Reading the interface of a minibinder for an ECF sigma factor

The starting design is a 67-residue minibinder whose two helices lie against a largely helical target, an RNA polymerase sigma-70 factor of the ECF subfamily from Armatimonas. Nothing here is measured experimentally: the structures and the effects on binding are all computational predictions.

Target: MRRPTGDDDSLLQRAVRGETACFTELMRRHRPWVYRLLTALTADPDAAEDLAQEVFTRLHRHAHRYRGRGQFVAYLKQLALNVGRSYLRRIPGVTLVAWDEQTAPLEGDLLDAILTQQVQAEVRASVEALPPDQREAMLLHYFAGWTIPEIAARAQCPEGTVKSRLFHAVRKIRAALTPTTLKEEQEQ

Starting design: SMEKTAEMLEKNGKELFKILMEKAKELGIPEEQARKMSKVYVFAFTKVLLKLQDDLDDDEDDDRRRR

Predicted complex (target, then binder):
Amino acid sequence: MRRPTGDDDSLLQRAVRGETACFTELMRRHRPWVYRLLTALTADPDAAEDLAQEVFTRLHRHAHRYRGRGQFVAYLKQLALNVGRSYLRRIPGVTLVAWDEQTAPLEGDLLDAILTQQVQAEVRASVEALPPDQREAMLLHYFAGWTIPEIAARAQCPEGTVKSRLFHAVRKIRAALTPTTLKEEQEQ
Amino acid sequence: SMEKTAEMLEKNGKELFKILMEKAKELGIPEEQARKMSKVYVFAFTKVLLKLQDDLDDDEDDDRRRR
Repeated sequence: MRRPTGDDDSLLQRAVRGETACFTELMRRHRPWVYRLLTALTADPDAAEDLAQEVFTRLHRHAHRYRGRGQFVAYLKQLALNVGRSYLRRIPGVTLVAWDEQTAPLEGDLLDAILTQQVQAEVRASVEALPPDQREAMLLHYFAGWTIPEIAARAQCPEGTVKSRLFHAVRKIRAALTPTTLKEEQEQ
Repeated sequence: SMEKTAEMLEKNGKELFKILMEKAKELGIPEEQARKMSKVYVFAFTKVLLKLQDDLDDDEDDDRRRR
């Protein structure tokens, strides 16, 4: 049987109308990265296999509610985040003050807010700790929308230098987001 | 692309989990407790990285196309 063609939105609409091969093609296209994302989210490759299947089960069940507009990958990413969060809530003995079964109506949002606030504080501190040239390049490019040539002209340096500054800034921010940093800070 | 992003996040998450488990062992935290704490932190870390990567990719693509 030939593989269906078309973008993700059209494949999903056709799957809703009964073309099951279109749903199979969506799974072929996207399941590999959904699995990798779930592995990254859960730190559990074995669970990620079952969770990836859950993501596509939810996609199939709710496909008729998706309205398109080129946002299929973002929609699928949100499903994966929700499935991964549900997995963490089911781990026996996971005890966070905000993870309270009595407050389940705030599902995921409260846990995300608490964990995200700690990690966001680490990101902010990491940006503030960057060398001035790397911080400026990062802020101009990623928050102010300047192009690399524009930054290079402002800094009176080659574009390759700006690219190197951005690479090192992102690398330092990723490195600073380790739990060891948060744990050492809390112990002080 | 999500393929590239997910691959990077997977590698980072595996390394982060390993580092957390090694640090927890140094601190005498029981292994089962360390695994639970590490999974929660890796989830939050990965979610923040996913958001940052989305922002980086969107800005870079828009700038290049607006030339």

On the binder's first helix, M2, E3 and A6 rest against target W33, and E10 forms a salt bridge with target R36. On the second, F43 lies among target L41, G84, R85 and L88, and L50 meets target L37 and L81. Binder K39 and D54 pair with the opposite charges of target D44 and K77. Each design below is compared with the template, meaning the best design so far.

The mutation K14L, in the first helix, is expected to help. The lysine only grazes target T39, whereas leucine settles against target T39, A43 and P45. These side chains offer nonpolar surface and no charge partner, which probably suits leucine better. This design becomes the template.

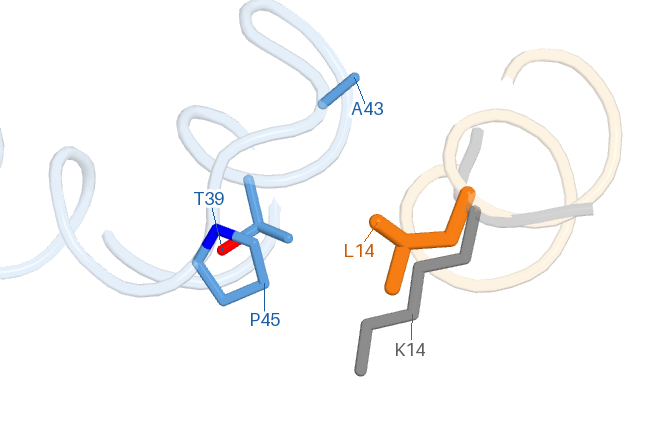
K14L beside target T39, A43 and P45, with the old side chain gray, the new one orange and target residues blue. The close-ups each come from a single predicted structure, whose polar contacts are dashed; the text counts only contacts that most of the models share.

M37Q, in the second helix, is expected to make little difference. Methionine leans on target D112, while glutamine finds no lasting partner and the binder shifts. The methionine contact seems dispensable, and the template stands.

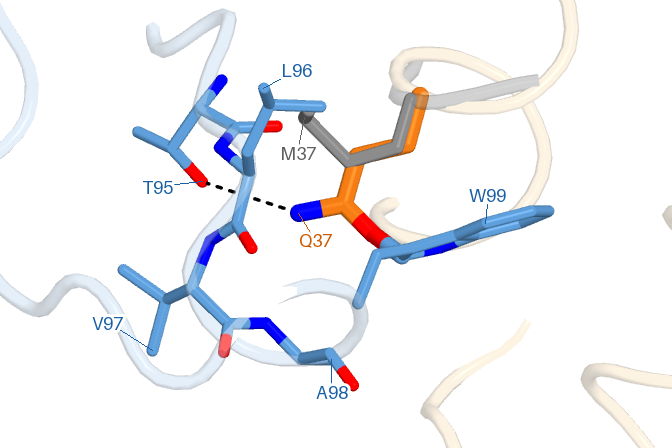
M37Q with target residues T95 through W99.

Combining N12I and F45K leaves predicted binding about the same. In the first helix, isoleucine reaches target I173 and R174, where asparagine had no stable contact. In the second, lysine keeps phenylalanine's contact with target L177, adds V119 and forms a salt bridge with E122. But the binder moves, losing contacts with target V94 and L96, so gains and losses may cancel. Neither mutation is kept.

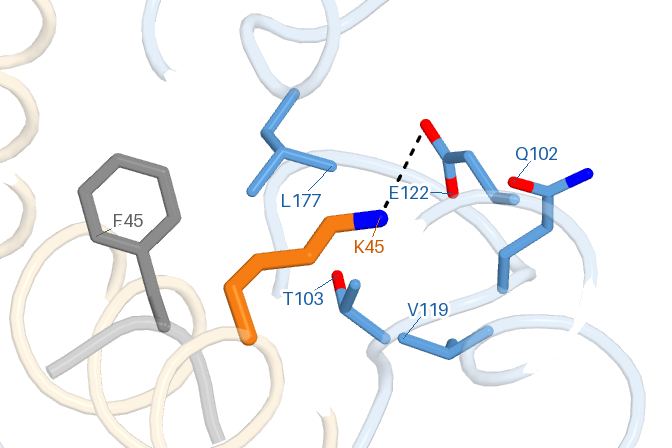
F45K with target residues including V119, E122 and L177.

With A44D, in the second helix, little change is expected. Alanine sits against target W99; aspartate only brushes target V97 and W99 as the binder repositions. That movement may spare it the usual cost of burying a charge. Alanine stays.

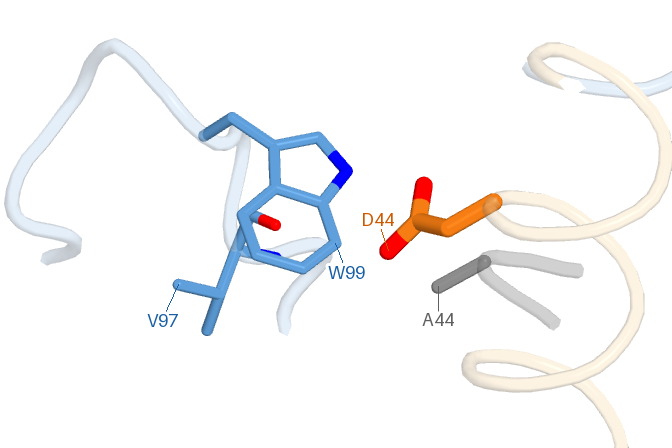
A44D near target V97 and W99.

The second-helix pair K36Y and Y41M is expected to be roughly neutral. Tyrosine 36 retains the lysine's packing against target I91 and V94 but loses its hydrogen bond to the backbone of P92. Methionine 41 meets target V119, as tyrosine did. The preserved packing may be enough, even with the binder displaced. The template is unchanged.

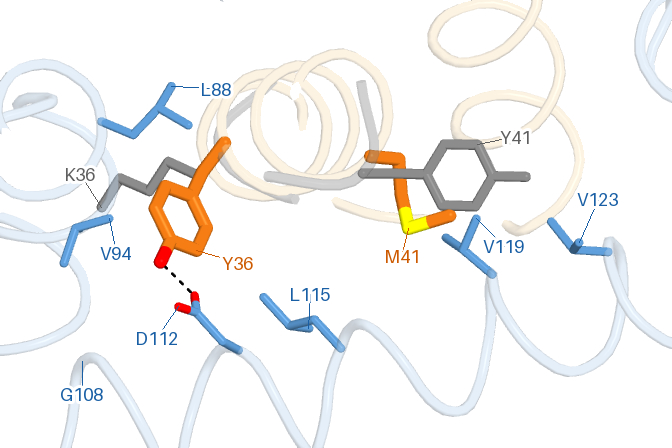
K36Y and Y41M with target residues including V94 and V119.

K39D is expected to hurt badly. In the template, this second-helix lysine donates a hydrogen bond to the backbone of target T42 and forms a salt bridge with target D44. Aspartate does neither, touching target L88 instead. The likely lesson is electrostatic: a site offering a backbone oxygen and a carboxylate suits a positive group. Lysine is retained.

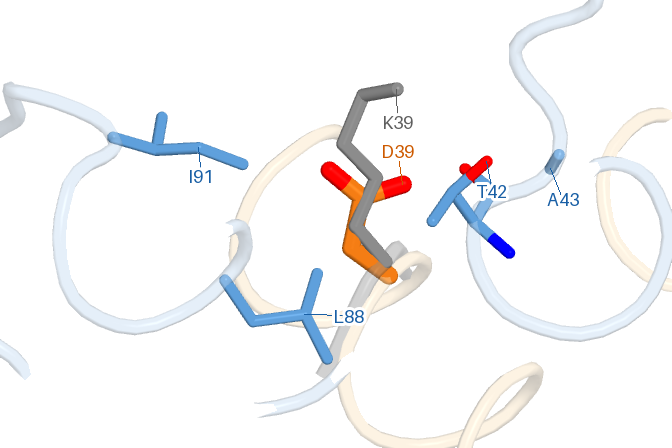
K39D among target T42, A43, L88 and I91.

Together, M37I and L49E are expected neither to help nor to hurt. Position 37 trades target D112 for T116 and V119, and glutamate 49 touches target V170, where leucine had no consistent partner. The binder shifts, but its new contacts bring no clear advantage, and the pair is dropped.

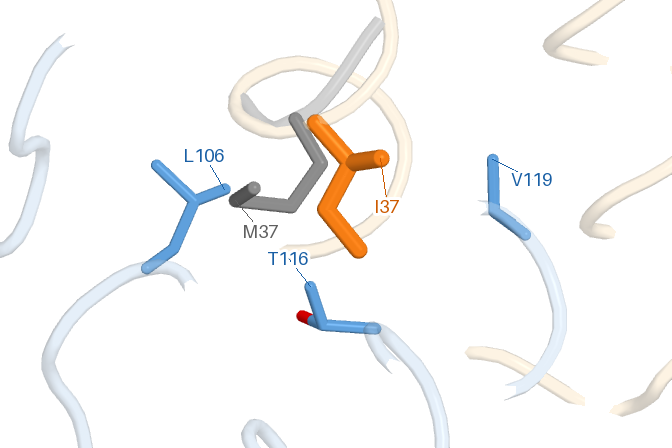
M37I with target L106, T116 and V119.

D62E, late in the second helix, should have little effect on predicted binding. The charge is conserved, and neither side chain holds a contact with the target. Although the binder moves, the template stays.

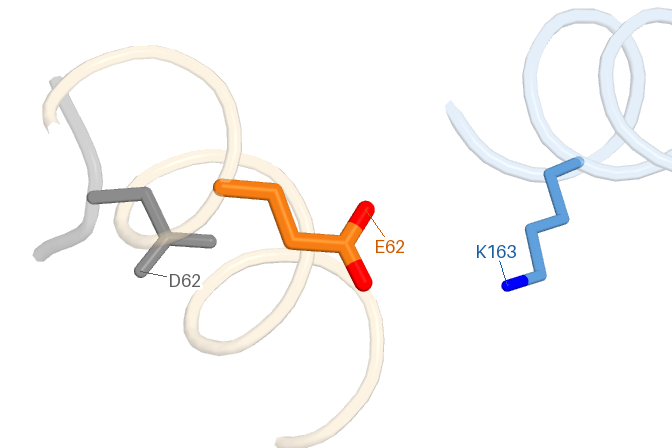
D62E and target K163.

When E10D is paired with M37L, the design is expected to hurt binding severely. Glutamate 10 packs against target R36 and T39; the shorter aspartate keeps T39 and meets R36 through a salt bridge. Leucine 37 gives up target D112, and binder V40 loses target L96. These modest changes do not explain so large a drop. The tolerance of other residues at 37 casts suspicion on E10D, but neither mutation is tested alone. Both are discarded.

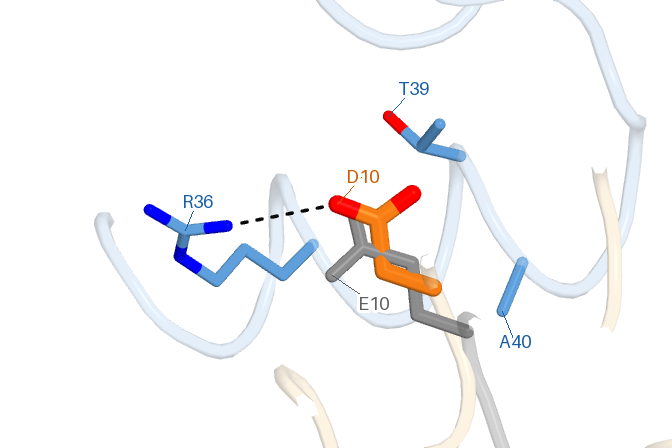
E10D beside target R36, T39 and A40.

For L20F with D59E, no real change is expected. Position 20, in the first helix, has no lasting target contact with either side chain. At 59, in the second, aspartate skims target K163 and glutamate engages nothing. Little is gained or lost, and neither is adopted.

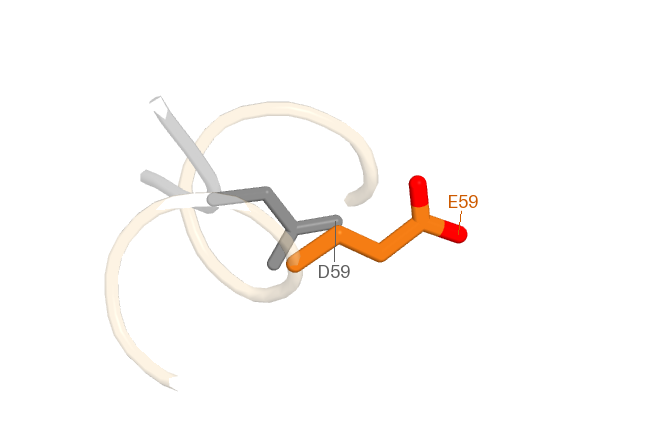
D59E, with no target residue near enough to draw.

Q53E, in the second helix, is also expected to be about neutral. Glutamate forms a salt bridge with target R174, where glutamine had no regular partner, and the binder shifts. The new pairing may only repay the cost of taking both charges partly out of water. Glutamine remains.

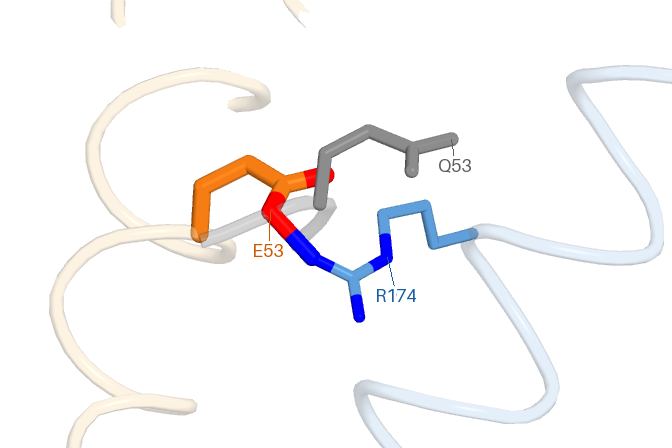
Q53E beside target R174.

F43Y leaves expected binding essentially level. Like phenylalanine, tyrosine packs against target L41, R85 and L88, and it exchanges G84 for L96. This hollow apparently accepts either aromatic ring, with no net reward for the hydroxyl. The template keeps phenylalanine.

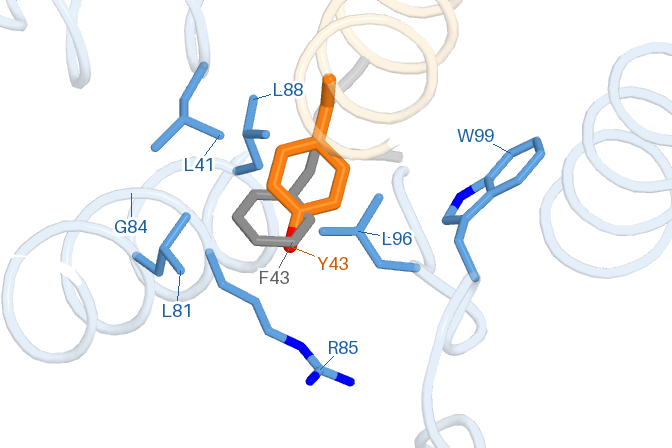
F43Y among target residues including L41, R85, L88 and L96.

L50F is expected to hurt a great deal. Leucine fits against target L37 and L81, while phenylalanine touches L37 and K77 and the whole binder shifts. Both side chains are hydrophobic, so shape is the likelier problem: the larger, rigid ring may not fit where leucine does. Leucine is kept.

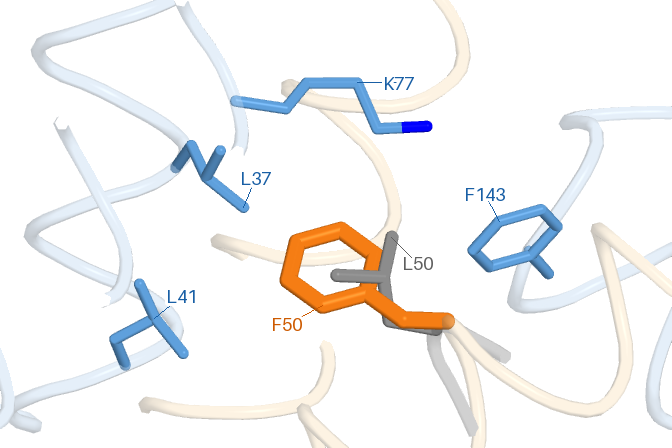
L50F with target L37, L41, K77 and F143.

Making L14H and F17L together is expected to hurt. Histidine loses leucine's contacts with target T39, A43 and P45, and the smaller residue at 17 scarcely reaches A43. The binder moves, and its E10 no longer packs against target R36. The first helix seems to need this nonpolar packing, though the blame cannot be divided between the mutations. Neither is carried forward.

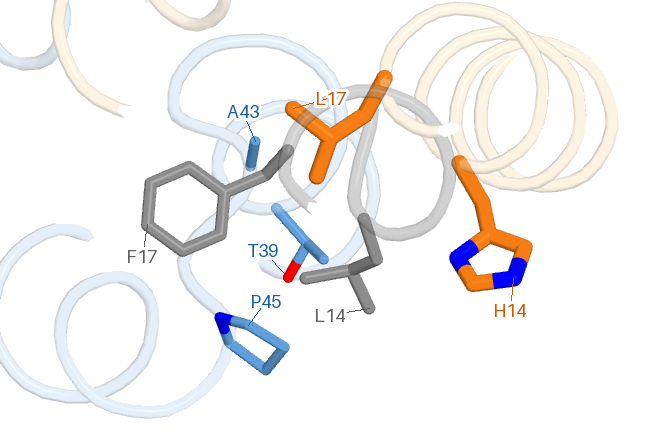
L14H and F17L facing target T39, A43 and P45.

F45K with D59L is expected to help. Lysine 45 still packs against target L177, as phenylalanine did, and adds a salt bridge with target E122. Leucine 59 replaces a faint contact with target K163 by packing against L166 and F167, a natural hydrophobic match. The binder shifts, bringing its M8 and N12 against target Q186. Since F45K gave no gain alongside N12I, D59L may be the important difference, but no design isolates it. Both mutations enter the template.

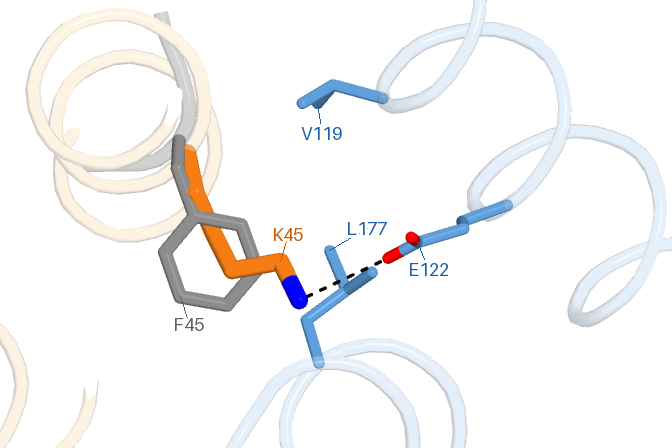
F45K with target V119, E122 and L177.

That template is the best design overall. It carries K14L, F45K and D59L and is predicted to bind far better than the start, with a confidently modelled interface.

Final design: SMEKTAEMLEKNGLELFKILMEKAKELGIPEEQARKMSKVYVFAKTKVLLKLQDDLDDLEDDDRRRR

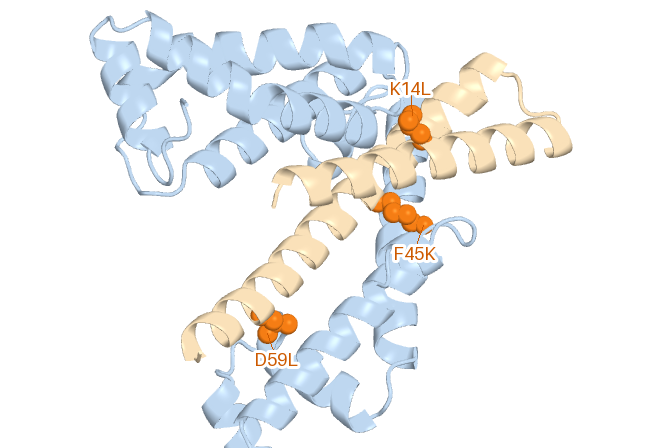
The final complex, with the target pale blue, the binder pale orange and side chains that differ from the start as orange spheres.

For this target, the predictions favor nonpolar side chains at binder positions 14 and 17, against the patch formed by target T39, A43 and P45. They favor a positive charge at 39 facing target D44, an aromatic ring at 43 near target L41 and L88, and leucine at 50. As a pair, they favor lysine at 45 beside target E122 and leucine at 59 against target L166 and F167. Glutamate at 10, by target R36, is the cautious choice, while 36, 37, 41, 44, 53 and 62 appear more forgiving. The changes to avoid are an acidic residue at 39, a bulky ring at 50, E10D with M37L, and L14H with F17L. A new contact, even a salt bridge, does not by itself guarantee better predicted binding.